Researcher: What surface of the target does this minibinder cover? The target is a post-transcriptional regulator from Vagococcus lutrae, possibly a single domain of it.

Target sequence: MKTMEVWERWQLRRGMKQKTKEFHRLGYLNMTEAELWEYMQEKVWHHDWSTKEKRQSVMTITPNDFFDYQRVKAQVKDVLSFDWEDIDDLL

Starting binder: MSLAERKAALERRYERRLAELNRRIEKRRQYFQTFHLHYTRQAAETGGAIAARARAIVAGDPGFVRMHRRNYENYRRLLRARFEELLREL

Computed backbone of the complex, before any changes:
Amino acid sequence: MKTMEVWERWQLRRGMKQKTKEFHRLGYLNMTEAELWEYMQEKVWHHDWSTKEKRQSVMTITPNDFFDYQRVKAQVKDVLSFDWEDIDDLL
Amino acid sequence: MSLAERKAALERRYERRLAELNRRIEKRRQYFQTFHLHYTRQAAETGGAIAARARAIVAGDPGFVRMHRRNYENYRRLLRARFEELLREL
């Protein structure tokens, strides 16, 4: 099952760029649009939502919600540590 | 393939892996910097349990930074050791 149609990504892209700029204006200069896309797709958007509902949800995202998700994700990735084993094997 | 070519290929692989490791270290540093900013701000702008949680996160950040720094340094040492081992086996 496709996670998102190309047409739908085009519809959402402007709002995603605007929200990213909002985070940058608040001083979060290292936050990227790609990270926001990941957050919305993994945590916020439901497959049953219309494109309009998805677009509206972008406008309501707060730094608190986003960084709570981002922090947990960063901690889980570090605990798993499998990236370290891959590097040892690949050289 | 000549020995010189094999050596050069191994050196390029090592340099690419090292550059990737350095990029990962920098990205982690950026995350901790951003989290520190955000949760410090949250602690100042809210109260009660939310602010207390934010302060606890900020208090723990130096420990996490040290742990990640140590882990990447250890990995860098392992990468160098593996490179030198393979170089000897050429």

Modeller: The binder's two helices cover a helical patch running from target P63 to D78, the region around target Y28, N30 and E35, and a tail bearing the hydrophobic W84, L90 and L91. All structures and effects on binding here are a prediction model's estimates, not measurements. The starting binder is the parent sequence until a variant with better predicted binding replaces it.

Researcher: What is the expected effect of I25Y+Q30G on binding?

Modeller: It is expected to diminish binding greatly. In the binder's first helix, I25 has no steady target contact, while Q30 rests against target N30. The variant cannot be placed reliably on the target, so neither swap can be singled out.

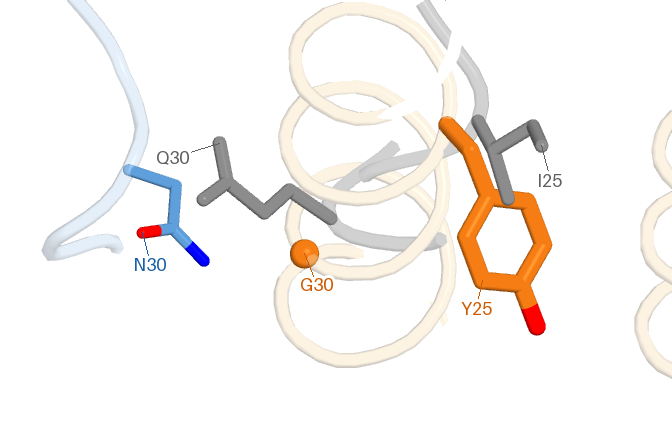
I25Y+Q30G laid onto the parent's pose near target N30, with old side chains gray, new ones orange and target residues blue. Only one of the repeated predictions is pictured each time, with dashes for its possible hydrogen bonds; only those that persist from model to model count as bonds in the text.

Researcher: What does R24H+Y72R do to affinity?

Modeller: It lowers predicted affinity. Neither binder R24, in the first helix, nor Y72, in the second, touches the target consistently. The new histidine meets target F82, and the new arginine finds no lasting partner. These contacts do not explain the decline.

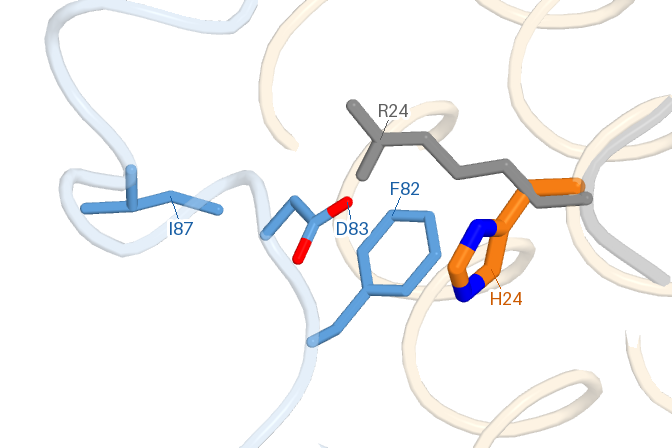
R24H with target F82, D83 and I87.

Researcher: Relative to the parent sequence, would Q30G+H68L raise or lower binding?

Modeller: Lower it, according to the prediction. Binder Q30 lies against target N30, and H68, in the second helix, presses on target D78 and hydrogen-bonds to it. Leucine cannot make that bond, but the variant's placement is too uncertain to establish a cause.

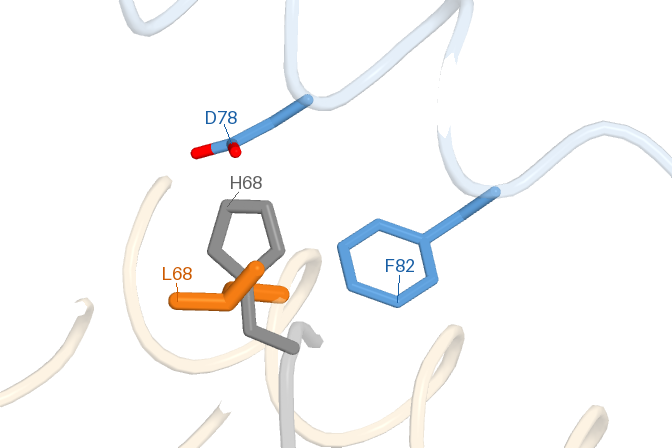
H68L with target D78 and F82.

Researcher: Does the F35D variant bind more tightly or more loosely?

Modeller: Far more loosely, as modelled. Binder F35, in the first helix, nestles among target F67, Q70, R71 and A74. No dependable pose emerges with aspartate. This lone swap probably fails because a short, charged side chain cannot replace the ring's broad packing and is costly to take out of water.

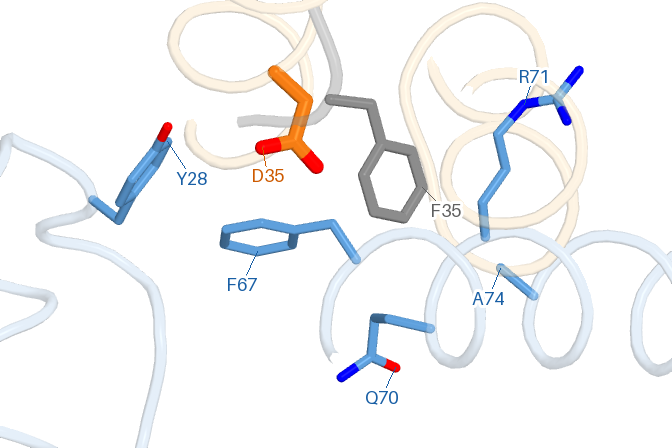
F35D overlaid on the parent's pose, with target Y28, F67, Q70, R71 and A74.

Researcher: What effect should I expect from Q30G+Y31D?

Modeller: It is expected to enhance binding greatly, and both swaps enter the parent sequence. Binder G30 only grazes target N30, where glutamine packs. Binder position 31 trades tyrosine's hydrogen bond to target E35 for aspartate's bond to target N30, despite putting a negative charge near E35. Binder K27 also gains hydrogen bonds with target N30, and binder T34 gains packing on target Y28. Smaller side chains may let the first helix settle against this loop, though neither swap is tested alone.

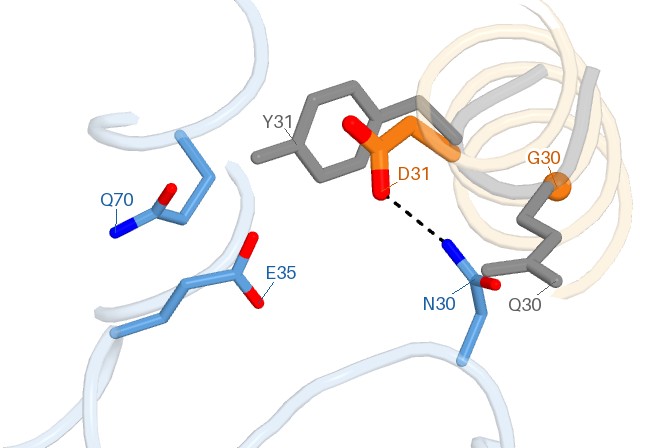
Q30G+Y31D with target N30, E35 and Q70.

Researcher: How does affinity respond to R28E+T34L?

Modeller: Computed affinity falls sharply. In the first helix, binder R28 lies against target A74 and forms a salt bridge with D78, while binder T34 touches target Y28 and F67. The variant has no trustworthy pose. Glutamate could repel target D78, and leucine could crowd the aromatic rings.

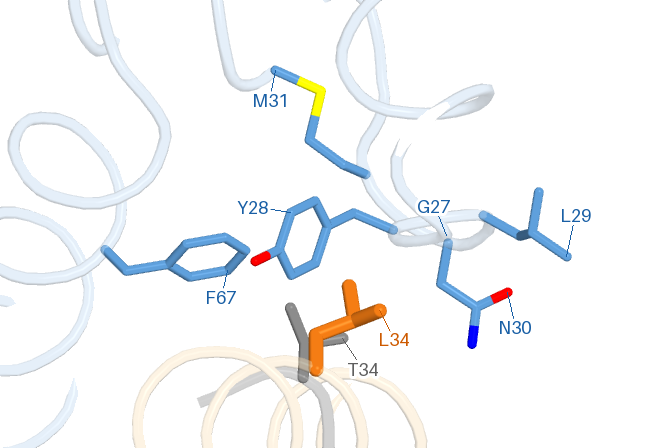
T34L with target Y28, N30, F67 and neighbouring residues.

Researcher: Would H38S+Y75I move binding up or down?

Modeller: Down by a wide margin, the model predicts. Binder H38 hydrogen-bonds to target Y28 and fits among Y28, P63, N64 and F67. On the second helix, binder Y75 covers target W84 and L90. Both replacements are smaller and plausibly leave gaps, but their contacts cannot be assigned with confidence.

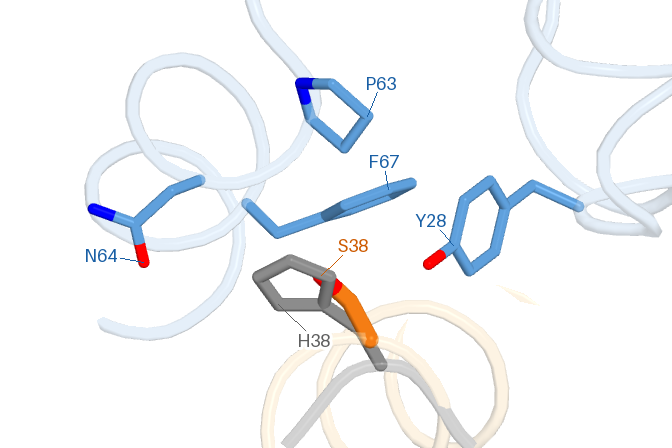
H38S laid onto the parent's pose, with target Y28, P63, N64 and F67.

Researcher: Is the N74T variant tighter or looser than the parent sequence?

Modeller: Neither; it is predicted to bind about as well and is not kept. Binder N74, in the second helix, has no stable target contact, and threonine merely brushes target W84, which suggests a peripheral position.

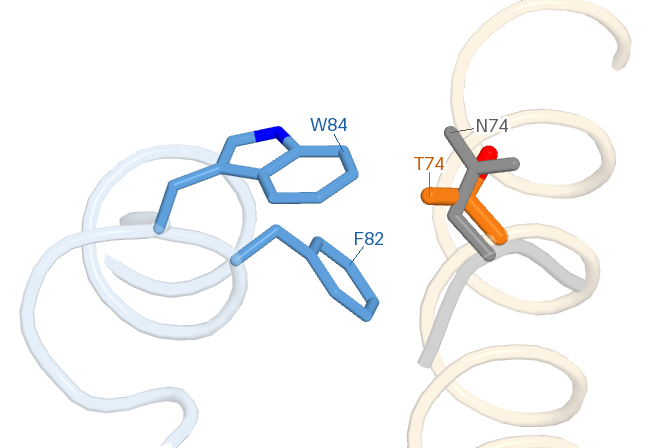
N74T with target F82 and W84.

Researcher: What is Y14R+F35P expected to do?

Modeller: It is expected to weaken binding severely. Binder Y14, early in the first helix, leans on target L91, and binder F35 occupies the patch around target F67. No convincing arrangement emerges for the variant. Proline removes the ring and may distort the helix, while arginine brings charge toward a nonpolar side chain; either could contribute.

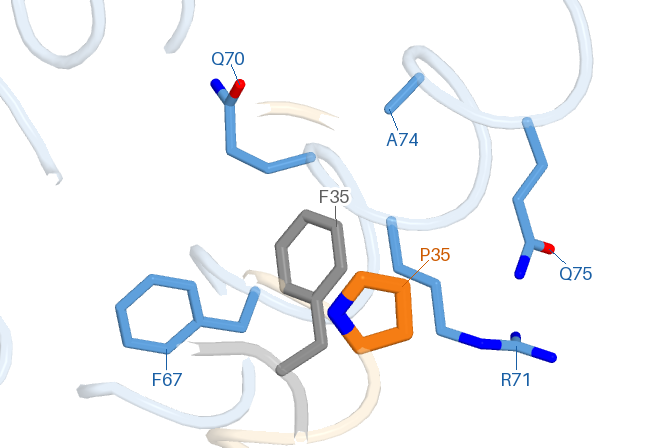
F35P overlaid on the parent's pose, with target F67, Q70, R71, A74 and Q75.

Researcher: What happens to affinity with Y14F+Y39F?

Modeller: Predicted affinity drops steeply. Each swap removes just a hydroxyl from the first helix. Binder Y14 packs against target L91, which phenylalanine could also do. Binder Y39 rests on target R71 but also hydrogen-bonds to target D68 and the backbone of F67 and D68. Losing those bonds is the likelier cause, though the swaps are paired and the new pose is unresolved.

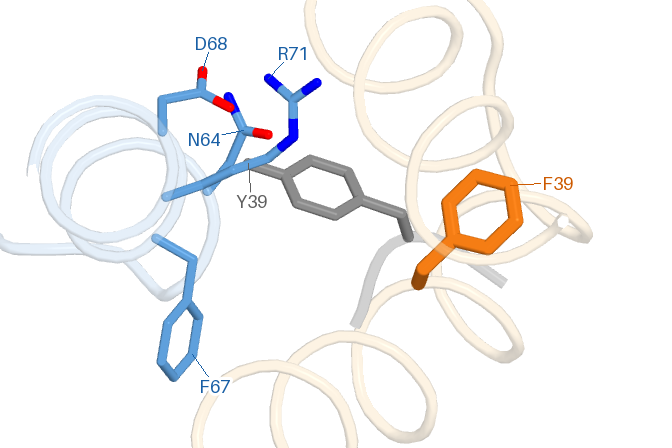
Y39F laid onto the parent's pose, with target N64, F67, D68 and R71.

Researcher: Would D61L+M67L raise or lower binding?

Modeller: Raise it, by the prediction, so both second-helix swaps are carried forward. Binder position 61 has no steady target contact before or after, and position 67 goes from none to a faint touch on target V79. Binder N71 gains a hydrogen bond to the backbone of target D78, while binder R28 loses its packing on that residue. Leucine favors helices much more than aspartate does, which might help, but the direct contacts explain little.

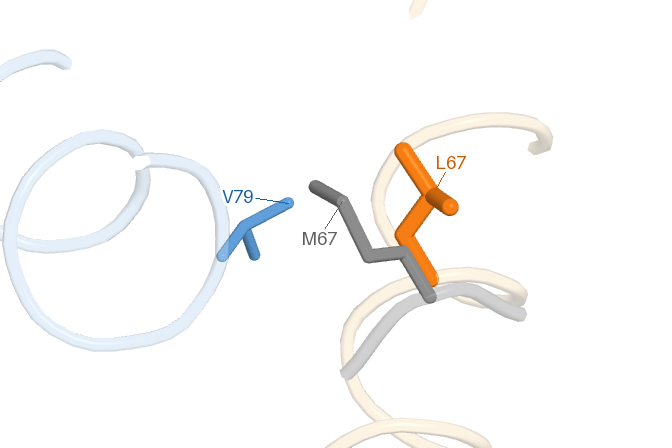
M67L with target V79.

Researcher: Does F35Y+Y75D tighten or loosen binding?

Modeller: It loosens modelled binding. Binder Y35 keeps the contacts with target F67, Q70 and R71 but not A74. Binder Y75 lies on target F82 and I87 in this parent; aspartate keeps F82, loses I87 and hydrogen-bonds to target S81. Binder R24 gains a bond to that serine's backbone, but binder R17, Y39 and Y72 lose packing. The new polar contacts apparently do not repay the losses.

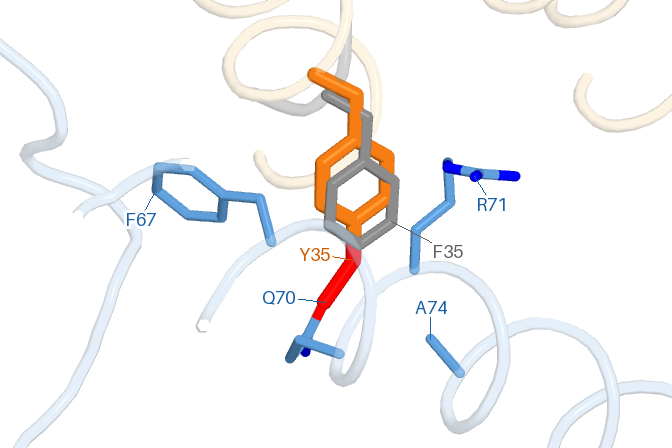
F35Y with target F67, Q70, R71 and A74.

Researcher: What is the expected effect of F32Y?

Modeller: It is expected to enhance binding, and it joins the parent sequence. Binder F32, in the first helix, has no consistent target contact, whereas tyrosine hydrogen-bonds to target D78. The added hydroxyl suits a carboxylate and probably accounts for the gain. Other contacts shift too: binder R24 meets target W84, binder Y39 bonds to target R71, and binder L67 reaches target D78, while some packing on target F82 and L90 disappears.

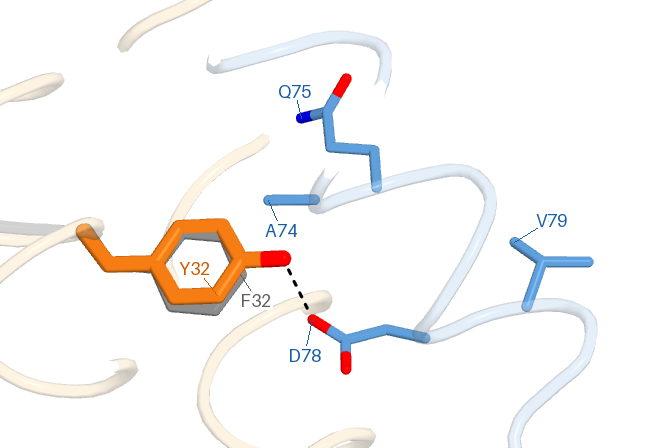
F32Y with target A74, Q75, D78 and V79.

Researcher: What does Q42S do to affinity?

Modeller: Nothing meaningful; predicted affinity holds steady, and the parent sequence stays. Binder Q42, late in the first helix, hydrogen-bonds to target N64, which the shorter serine scarcely reaches. That bond seems dispensable.

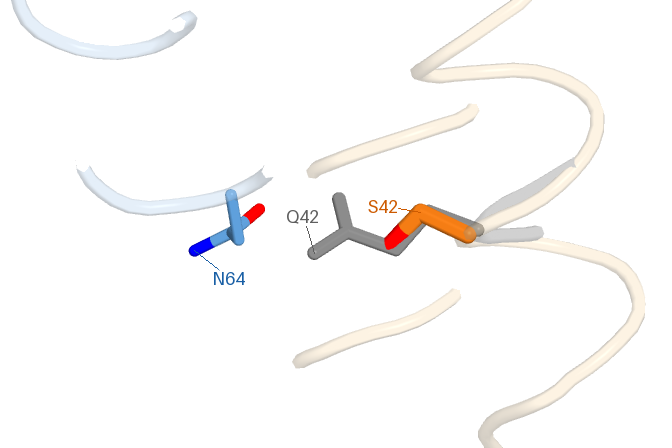
Q42S with target N64.

Researcher: Against the parent sequence, would F35Y+H68S raise or lower binding?

Modeller: Neither; computed binding is about unchanged, and the swaps are not kept. Binder Y35 retains phenylalanine's packing, here including target A74, and adds a hydrogen bond to the backbone of target Q70. Binder S68 gives up histidine's bond to target D78 and its packing on W84, leaving only a light touch on D78. Both swaps may be tolerated, or a gain may offset a loss.

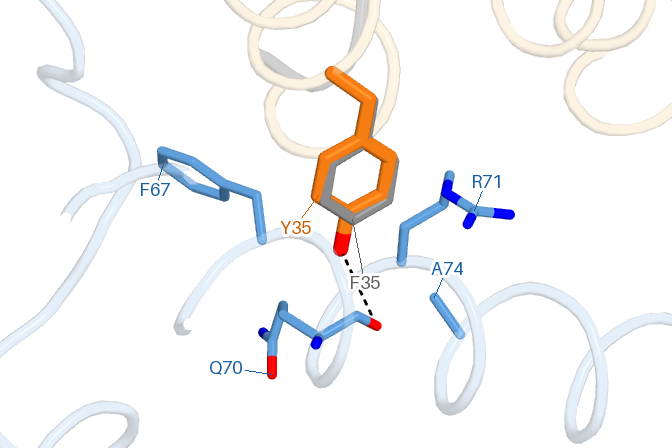
F35Y among target F67, Q70, R71 and A74.

Researcher: Does the D31K+F35E variant hold the target more tightly or more loosely?

Modeller: Much more loosely, in the prediction, with no reliable pose. Binder D31 hydrogen-bonds to target N30 near E35; lysine would remove the charge mismatch but might lose the bond. Glutamate replaces binder F35's ring beside target F67 with an acid. The resemblance to F35D makes that swap the main suspect, though lysine's effect is unknown.

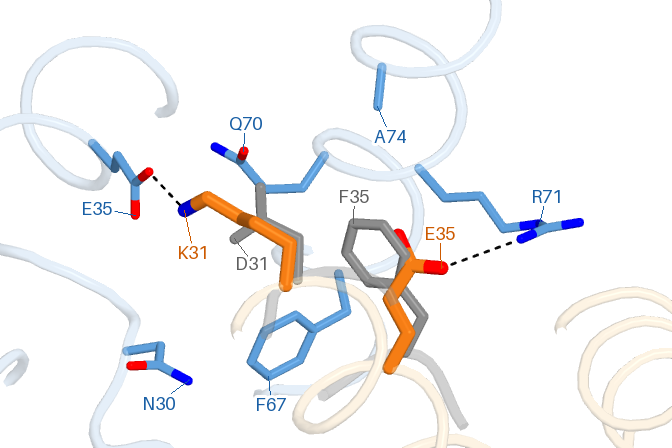
D31K+F35E with target N30, E35, F67, Q70, R71 and A74.

Researcher: What effect is expected from Y75M+L86K?

Modeller: Essentially none is expected, so the parent sequence stands. Binder Y75 contacts target W84 and L90, and methionine keeps W84. Near the end of the second helix, binder L86 packs against target L91, which lysine hardly meets. Binder R17 gains a hydrogen bond to the backbone of target L90, perhaps compensating.

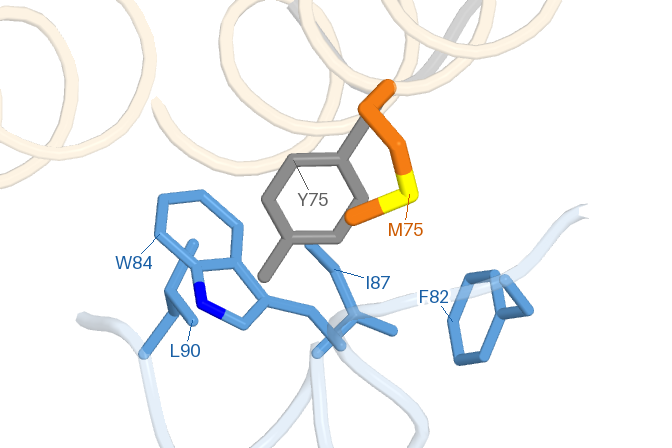
Y75M with target F82, W84, I87 and L90.

Researcher: Which design comes out best overall?

Modeller: The one carrying Q30G+Y31D+F32Y+D61L+M67L. It is predicted to bind far better than the starting binder, and its interface is modelled with confidence.

Final sequence: MSLAERKAALERRYERRLAELNRRIEKRRGDYQTFHLHYTRQAAETGGAIAARARAIVAGLPGFVRLHRRNYENYRRLLRARFEELLREL

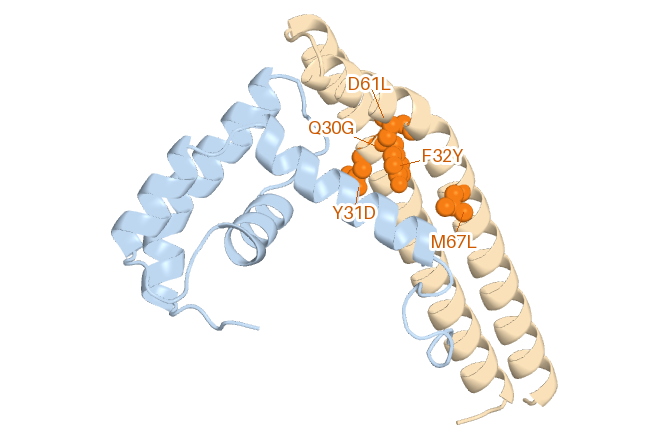
The whole final complex, with the target pale blue, the binder pale orange and side chains that differ from the start as orange spheres.

Researcher: What does this target want from a binder?

Modeller: The predictions favor an aromatic ring at binder position 35, against target F67, Q70, R71 and A74, and a tyrosine at binder position 32 to hydrogen-bond with target D78. Single swaps support both.

The other preferences rest on paired swaps and are less certain. Beside target N30, the predictions favor binder G30 together with D31; glycine also appears in variants that fare worse, so it is no guarantee of a gain. They favor keeping binder R28 opposite target D78, the compact T34 and the hydrogen-bonding ring of H38 against target Y28 and F67, and Y39's hydroxyl toward target D68. On the binder's second helix, they favor L61 with L67, and tyrosine or perhaps methionine at position 75 against the target's hydrophobic tail.

They argue against an acid or proline at binder position 35, and more tentatively against acids at 28 and 75. Binder positions 42 and 74 accept the small polar replacements tried, with little predicted effect on binding.